Student: How does a nanobody grip a site where polar and charged side chains are mixed with hydrophobic ones, across strands, a loop and a helix? The target is the archaeal transcription factor Pcc1: MITCTLEISENVGELYKVFLSEKLQSDRASCRMTKGRTLKFEIEAKDPVSMRAFTNSILRIIETHEKISRVK

The starting binder is: EVQLVESGGGLVQAGESLRLSCAASGSVLFGSEMGWYRQPPGKQREGVAAIRGIGNTEYAESVKGRFAISKANAKNTVYLQMNSLRPEDTAVYYCKVSFRGEDYWGQGTQVTVSS

Here is the predicted structure of the unmutated complex.
């Protein structure tokens, strides 16, 4: 079992709402998302491939939100 | 940390339906195993239904075809739809979540089915 913690310190409230509407699901990984001063993702995954896939899904969602926020 | 609150229990007659809700707060859970357990009067707590991953479900044999578990991620809530209720379904129903080897339990909601 592999664990990872991601913390995001910008746009916390906005990203929290984005992730509430996303289908962030996996048969090989699970996550607990906590909103506070940062947006914290506590992830567990069966193996490195599953961890990379799950974290990439999180990062891709953040990247998409940043691109949308810059477009008028 | 996750806090769980069950609701939707009550007194119903045999053959009727109830829908239980389990609202999670403190944290939002993705892919975690969530489930319903029940404790009948004078008996040990037993598993009823579980949902995990992308929506994989499991049911106790005694409730298959009558009960359905589902999850609404946007509401951070797990549901148990209970149809065709029988007097033997009378129990306190508990929600459980498992994450990183830890179990979180709700306080329970009473379901009473009269004949």
């Amino acid at each position: 079992m592999i664990t990872c913690t991601l913390e995001i310190s910008e746009n916390v409230g906005e990203l929290y709402k984005v992730f509430l509407s996303e289908k962030l699901q996996s048969d090989r990984a699970s996550c607990r998302m906590t909103k506070g001063r940062t947006l914290k993702f506590e992830i567990e995954a069966k193996d490195p491939v599953s961890m990379r896939a799950f974290t990439n899904s999180i990062l891709r969602i953040i990247e998409t939100h940043e691109k949308i926020s810059r477009v008028k | 940390e996750v806090q769980l609150v069950e609701s939707g229990g009550g007194l119903v007659q045999a053959g009727e339906s109830l829908r239980l809700s389990c609202a999670a707060s403190g944290s939002v859970l993705f892919g975690s195993e969530m489930g319903w357990y029940r404790q009948p009067p004078g008996k040990q707590r037993e598993g009823v239904a579980a949902i995990r991953g992308i929506g994989n479900t499991e049911y106790a044999e005694s409730v298959k075809g009558r009960f359905a578990i589902s999850k609404a991620n946007a509401k951070n809530t797990v549901y148990l739809q209970m149809n065709s209720l029988r007097p033997e379904d009378t129990a306190v129903y508990y929600c459980k979540v498992s994450f990183r080897g830890e179990d979180y339990w709700g306080q329970g909601t009473q379901v009473t089915v009269s004949s």

Tutor: It has to reckon with both hydrogen bonding and packing. All structures and binding outcomes here are computed, not measured. Numbering is sequential along each chain and follows no antibody scheme, and each step mutates the running best.

Student: In the binder's CDR3, Phe99 lies against target Ser30, Cys31, Arg32, Glu42 and Glu44. True or false: F99S changes predicted binding very little.

Tutor: False; it deteriorates sharply, and no reliable pose emerges. Serine probably cannot cover the strand surface that the ring spans.

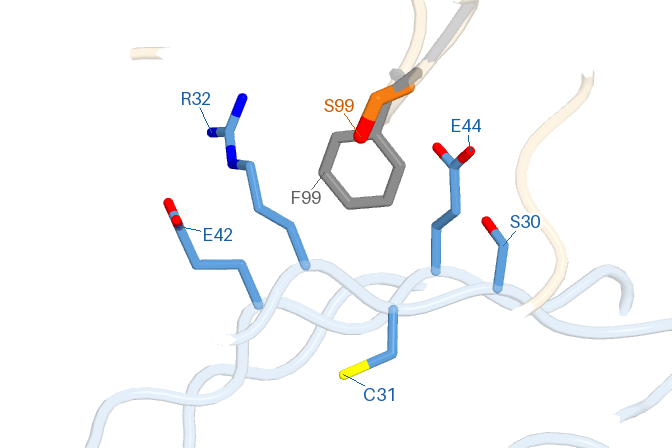
F99S near target Ser30, Arg32 and Glu42, with the old side chain gray, the new one orange and target residues blue. Dashes in these pictures mark polar contacts in a single prediction; the text goes by what most predictions agree on, which may be fewer bonds.

Student: Gly31 in CDR1 only grazes target Ser26, Ala29 and Ser30. Would G31N help or hurt the modelled interaction?

Tutor: Help, and it joins the running best. Asparagine hydrogen-bonds to the backbone of target Leu24, Ser26 and Ala29 and rests against Gln25, Ser26 and Ser30. Its amide seems to engage backbone groups that glycine cannot reach.

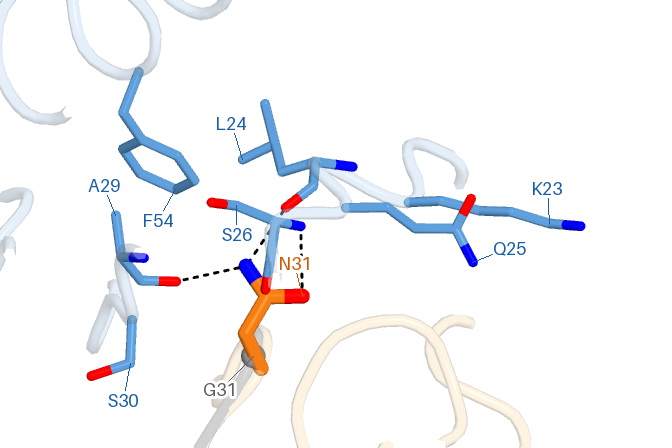
G31N among target Leu24, Gln25, Ser26, Ala29 and Ser30.

Student: Next door, binder Ser32 brushes target Ser30. True or false: S32G would boost predicted affinity.

Tutor: False; it goes down. The faint contact remains, but binder Val28 loses target Leu20. Glycine may make CDR1 too flexible.

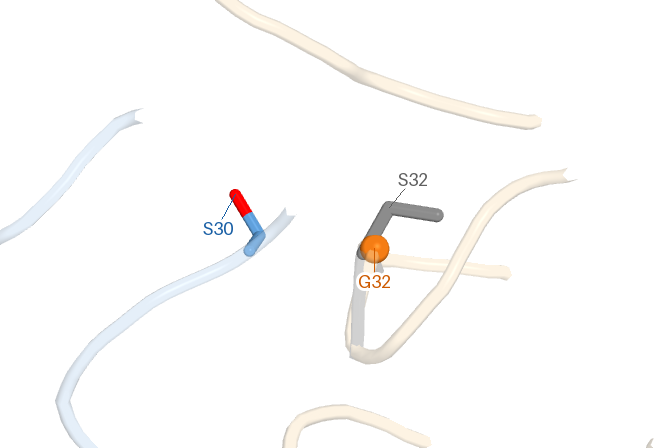
S32G beside target Ser30.

Student: Arg100 in CDR3 touches target Thr3, Glu42 and Glu44 and hydrogen-bonds to the Ile43 backbone, while its own backbone bonds to Glu44. True or false: R100L changes computed binding very little.

Tutor: True, so arginine stays. Leucine keeps target Thr3 and Glu44, including the backbone bond, and gives up Glu42 and Ile43. The positive charge appears dispensable.

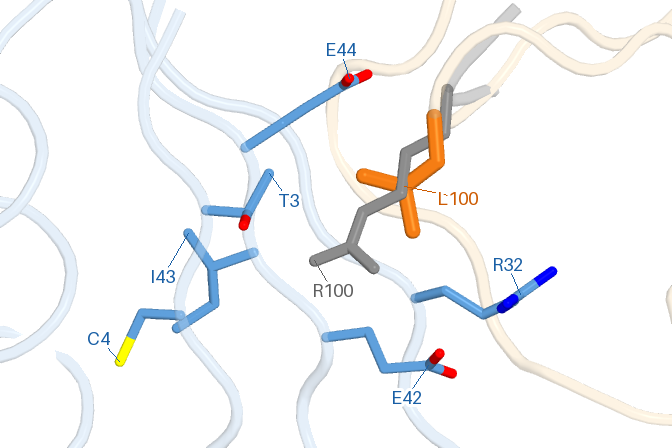
R100L near target Thr3, Glu42, Ile43 and Glu44.

Student: Phe30 in CDR1 nestles against target Lys23, Leu24, Cys31 and Met33, and pairs backbones with Cys31. Would F30H help or hurt in the prediction?

Tutor: Hurt, badly, leaving no dependable pose. Histidine is aromatic, but probably too polar or small for this largely hydrophobic patch.

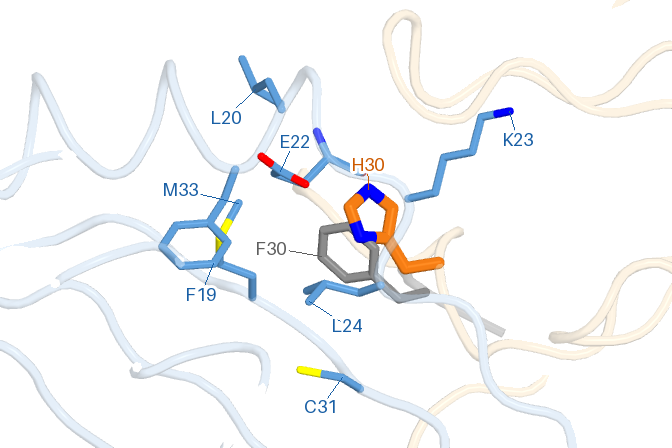
F30H laid onto the earlier pose, near target Lys23, Leu24, Cys31 and Met33.

Student: True or false: F30T, replacing that same ring, would raise expected affinity.

Tutor: False; it falls steeply, and the binder cannot be placed with confidence. A short, branched side chain likely leaves the ring's space unfilled.

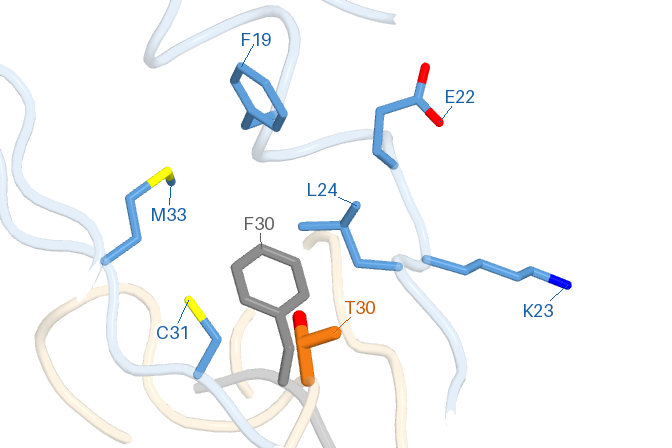
F30T laid onto the earlier pose, near target Leu24, Cys31 and Met33.

Student: Return to binder Arg100, by target Thr3, Glu42 and Glu44. True or false: R100Y leaves predicted binding about level with the running best.

Tutor: False; it deteriorates. Tyrosine keeps those neighbours and the hydrogen bonds, and adds packing against target Ile43, so the contacts do not explain the loss.

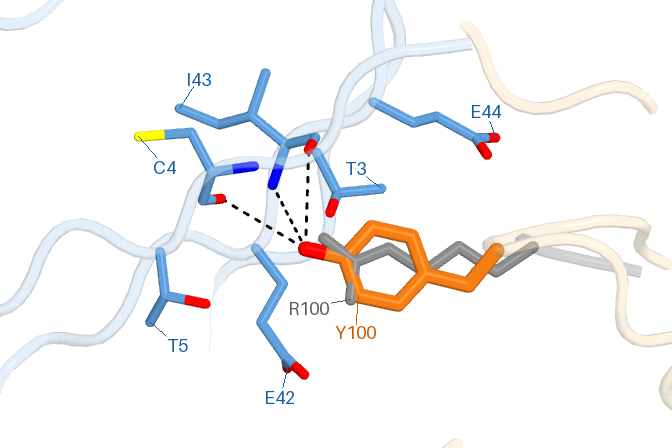
R100Y beside target Thr3, Glu42, Ile43 and Glu44.

Student: Binder Phe99 now covers target Ser30, Cys31, Arg32 and Glu42. Would F99Y help or hurt modelled binding?

Tutor: Hurt, greatly, with no trustworthy pose. The added hydroxyl may lack room or a partner. Together with the serine result, this suggests a need for an unadorned nonpolar ring.

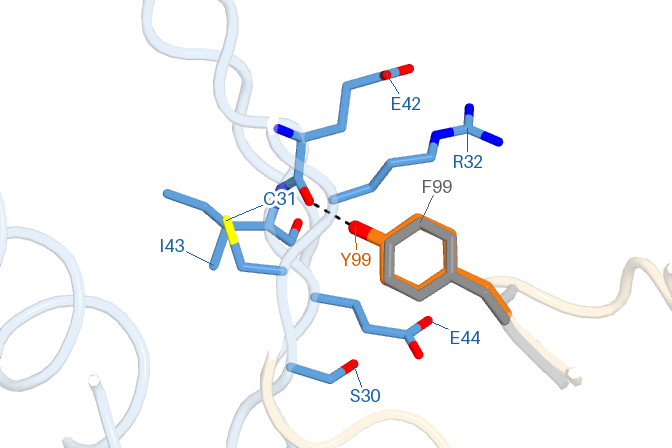
F99Y near target Ser30, Cys31, Arg32 and Glu42.

Student: Ser27 in CDR1 touches target Arg32 and hydrogen-bonds to Thr34. True or false: S27Q would boost computed affinity.

Tutor: False; it drops. Glutamine still meets target Arg32 but loses the Thr34 bond, and binder Phe30 loses target Met33. The longer side chain probably overshoots a partner that serine reaches neatly.

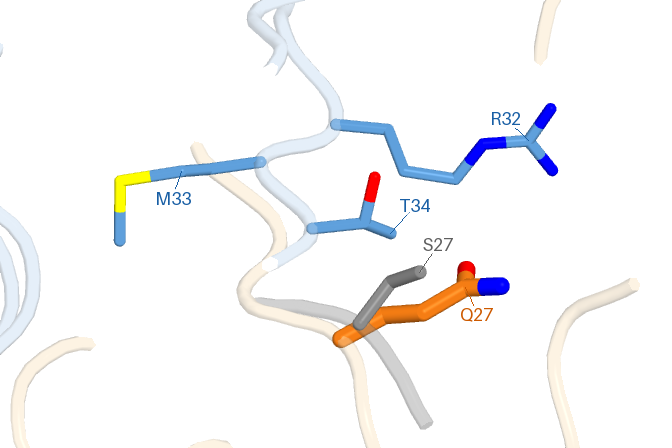
S27Q beside target Arg32, Met33 and Thr34.

Student: True or false: F30L, removing the binder's ring from target Lys23, Leu24, Cys31 and Met33, hardly alters predicted binding.

Tutor: False; it becomes far weaker, and the pose is uncertain. Hydrophobicity alone seems insufficient without phenylalanine's size and flat face.

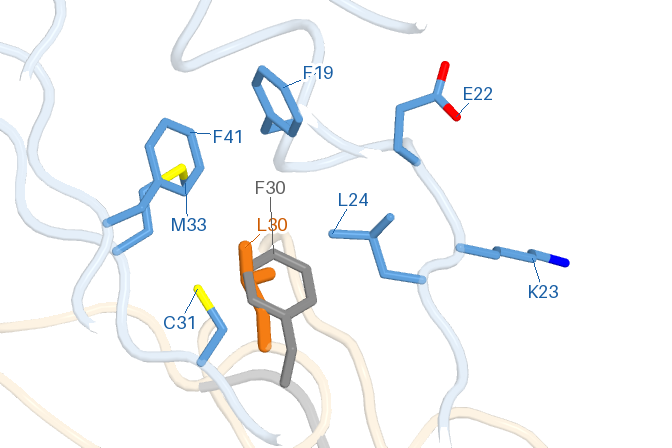
F30L among target Phe19, Leu24, Cys31 and Met33.

Student: Asn56 in CDR2 hydrogen-bonds to target Asp27. Is N56D expected to help or hurt?

Tutor: Hurt. The hydrogen bond gives way to two negative charges close together, which presumably repel.

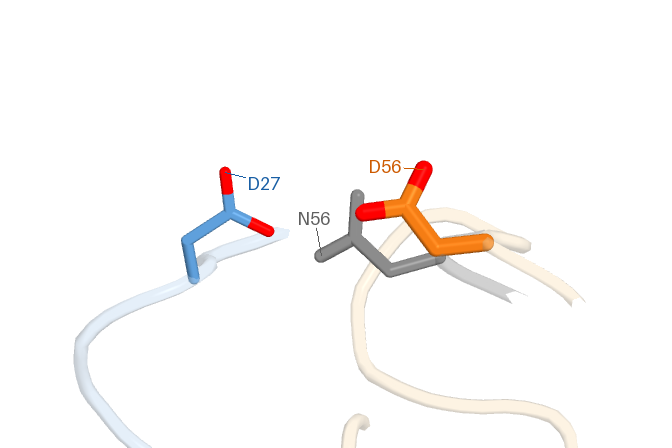
N56D beside target Asp27.

Student: Gly53, also in CDR2, skims target Ser26 and Asp27. True or false: G53A would raise modelled affinity.

Tutor: False; it declines. Alanine just reaches target Gln25, while binder Ile54 loses its packing with target Gln25 and Ser26 and its backbone bond to Asp27. The added methyl may shift CDR2.

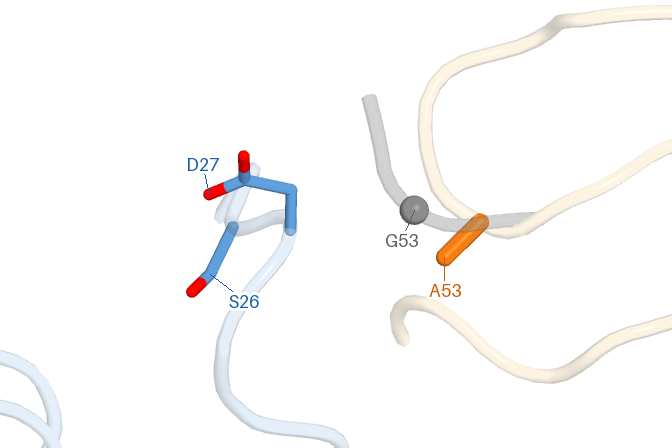
G53A near target Ser26 and Asp27.

Student: Take binder Ile54 itself, lying along target Gln25, Ser26 and Asp27 with that backbone bond. True or false: I54R changes predicted binding very little.

Tutor: False; it deteriorates severely, and no convincing pose remains. A long, charged side chain may fit poorly where compact isoleucine sits, even with an aspartate nearby.

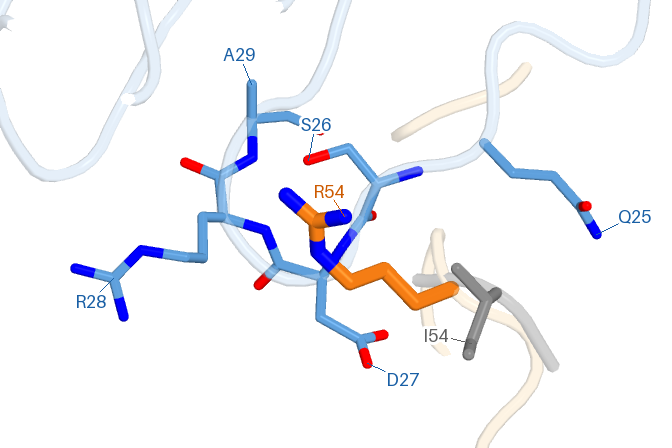
I54R laid onto the earlier pose, near target Gln25, Ser26, Asp27 and Arg28.

Student: Binder Ser32 has only its light touch on target Ser30. Would S32D help or hurt the computed interaction?

Tutor: Hurt. Aspartate grazes target Ser30, Cys31 and Arg32 without forming a salt bridge. Binder Ser27, Phe30 and Asn56 lose target Arg32, Met33 and Asp27, respectively. Both serine replacements cost contacts elsewhere, so serine may support the shape of CDR1.

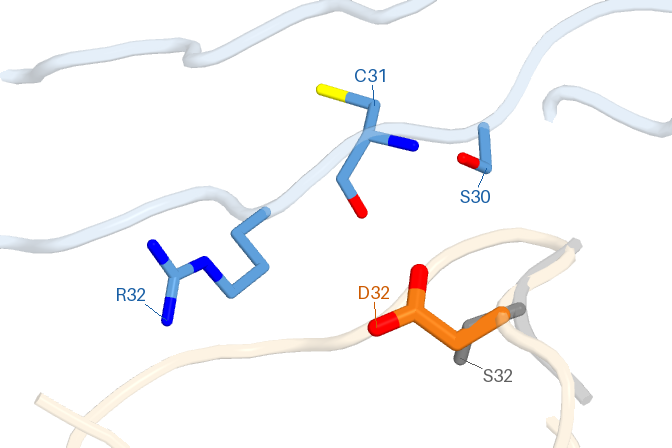
S32D near target Ser30, Cys31 and Arg32.

Student: Leu29 in CDR1 leans on target Arg32. True or false: L29F would boost predicted affinity.

Tutor: True, it goes up, and the running best now carries L29F alongside G31N. The partner is still target Arg32. A flat ring may lie better against arginine, though the unchanged contact cannot establish that.

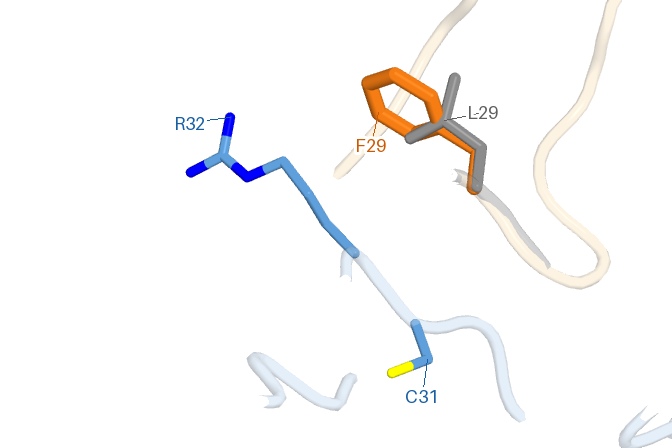
L29F beside target Cys31 and Arg32.

Student: Binder Ile54 still lines target Gln25, Ser26 and Asp27. True or false: I54L makes little difference to modelled binding.

Tutor: False; it weakens. Leucine touches the same residues, but both its backbone and binder Asn56 lose their hydrogen bonds to target Asp27. Moving the side chain's branch point may reposition CDR2.

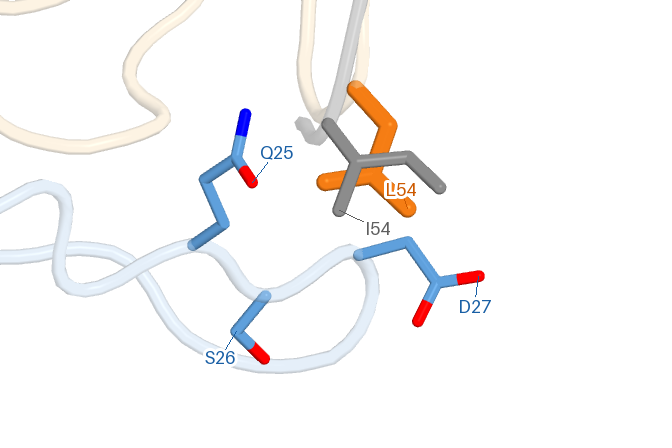
I54L beside target Gln25, Ser26 and Asp27.

Student: With Phe29 now beside it, binder Phe30 still meets target Lys23, Leu24, Cys31 and Met33. Would F30L help or hurt predicted binding in this setting?

Tutor: Hurt, again heavily. Leucine keeps target Cys31, with its backbone bond, and Met33, but trades Lys23 and Leu24 for Phe19 and Phe41. Binder Asn31 loses target Ser30, and binder Ile54 loses target Ser26 and the bond to Asp27. The ring may help hold the target's loop against the binder.

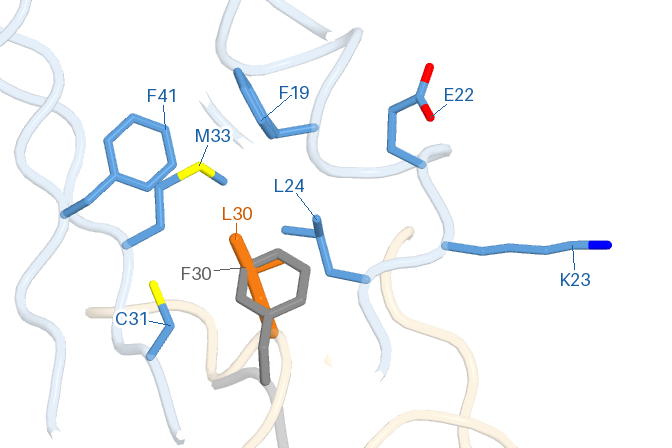
F30L among target Phe19, Lys23, Leu24, Cys31, Met33 and Phe41.

Student: Binder Asn31 bonds to the backbone of target Leu24, Ser26 and Ala29. True or false: N31H would increase expected affinity.

Tutor: False; it plunges. Histidine touches target Leu24, Gln25 and Ser30 but keeps only the Leu24 hydrogen bond, and binder Asn56 loses target Asp27. The bulkier ring apparently cannot reproduce the amide's geometry.

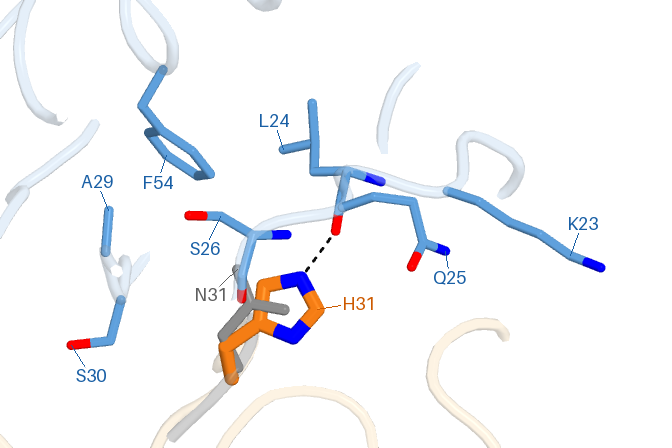
N31H among target Leu24, Gln25, Ser26, Ala29 and Ser30.

Student: True or false: I54M, replacing the binder's isoleucine against target Gln25, Ser26 and Asp27, changes computed binding very little.

Tutor: False; it deteriorates. Methionine retains those contacts and the backbone bond, so they offer no explanation. Isoleucine's branching near the backbone, absent from every replacement tried, may matter.

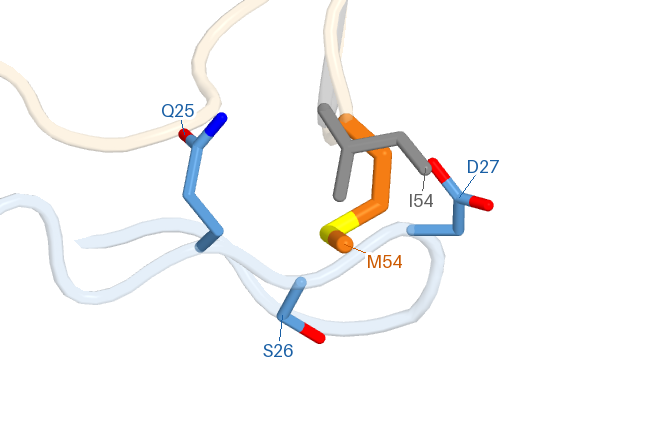
I54M beside target Gln25, Ser26 and Asp27.

Student: Which design comes out best overall?

Tutor: The one carrying G31N and L29F, predicted to bind far better than the start and with a confidently modelled interface: EVQLVESGGGLVQAGESLRLSCAASGSVFFNSEMGWYRQPPGKQREGVAAIRGIGNTEYAESVKGRFAISKANAKNTVYLQMNSLRPEDTAVYYCKVSFRGEDYWGQGTQVTVSS

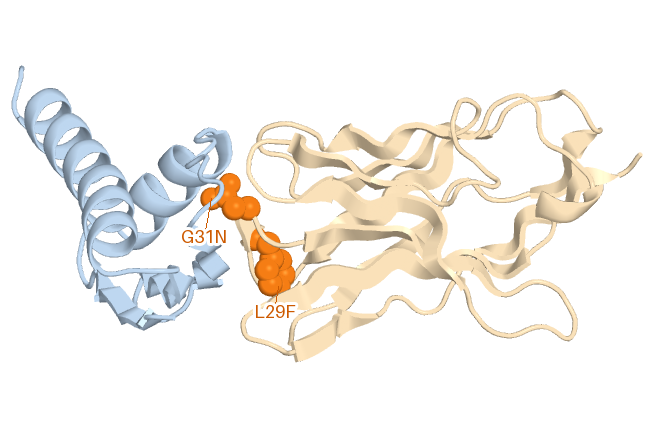
The final complex, with the target pale blue, the binder pale orange and the L29F and G31N side chains as orange spheres.

Student: So what does this target want from a binder?

Tutor: The predictions favor an interface built around CDR1, where binder Val28 and Phe30 pair backbones with target Met33 and Cys31. In that CDR they prefer a short hydrogen-bonding serine at 27, an aromatic ring at 29 against target Arg32, phenylalanine at 30 for the hydrophobic patch, and asparagine at 31 for the target's loop backbone. In CDR2 they favor branched Ile54 and neutral Asn56 beside target Asp27. In CDR3 they favor Phe99 across the strands, while position 100 accepts arginine or leucine better than tyrosine.

They disfavor shrinking or adding polarity to binder Phe30 and Phe99, enlarging Ser27 or Asn31, and placing a negative charge by target Asp27. They also favor keeping binder Ser32 and Gly53, which scarcely meet the target but seem to position residues that do.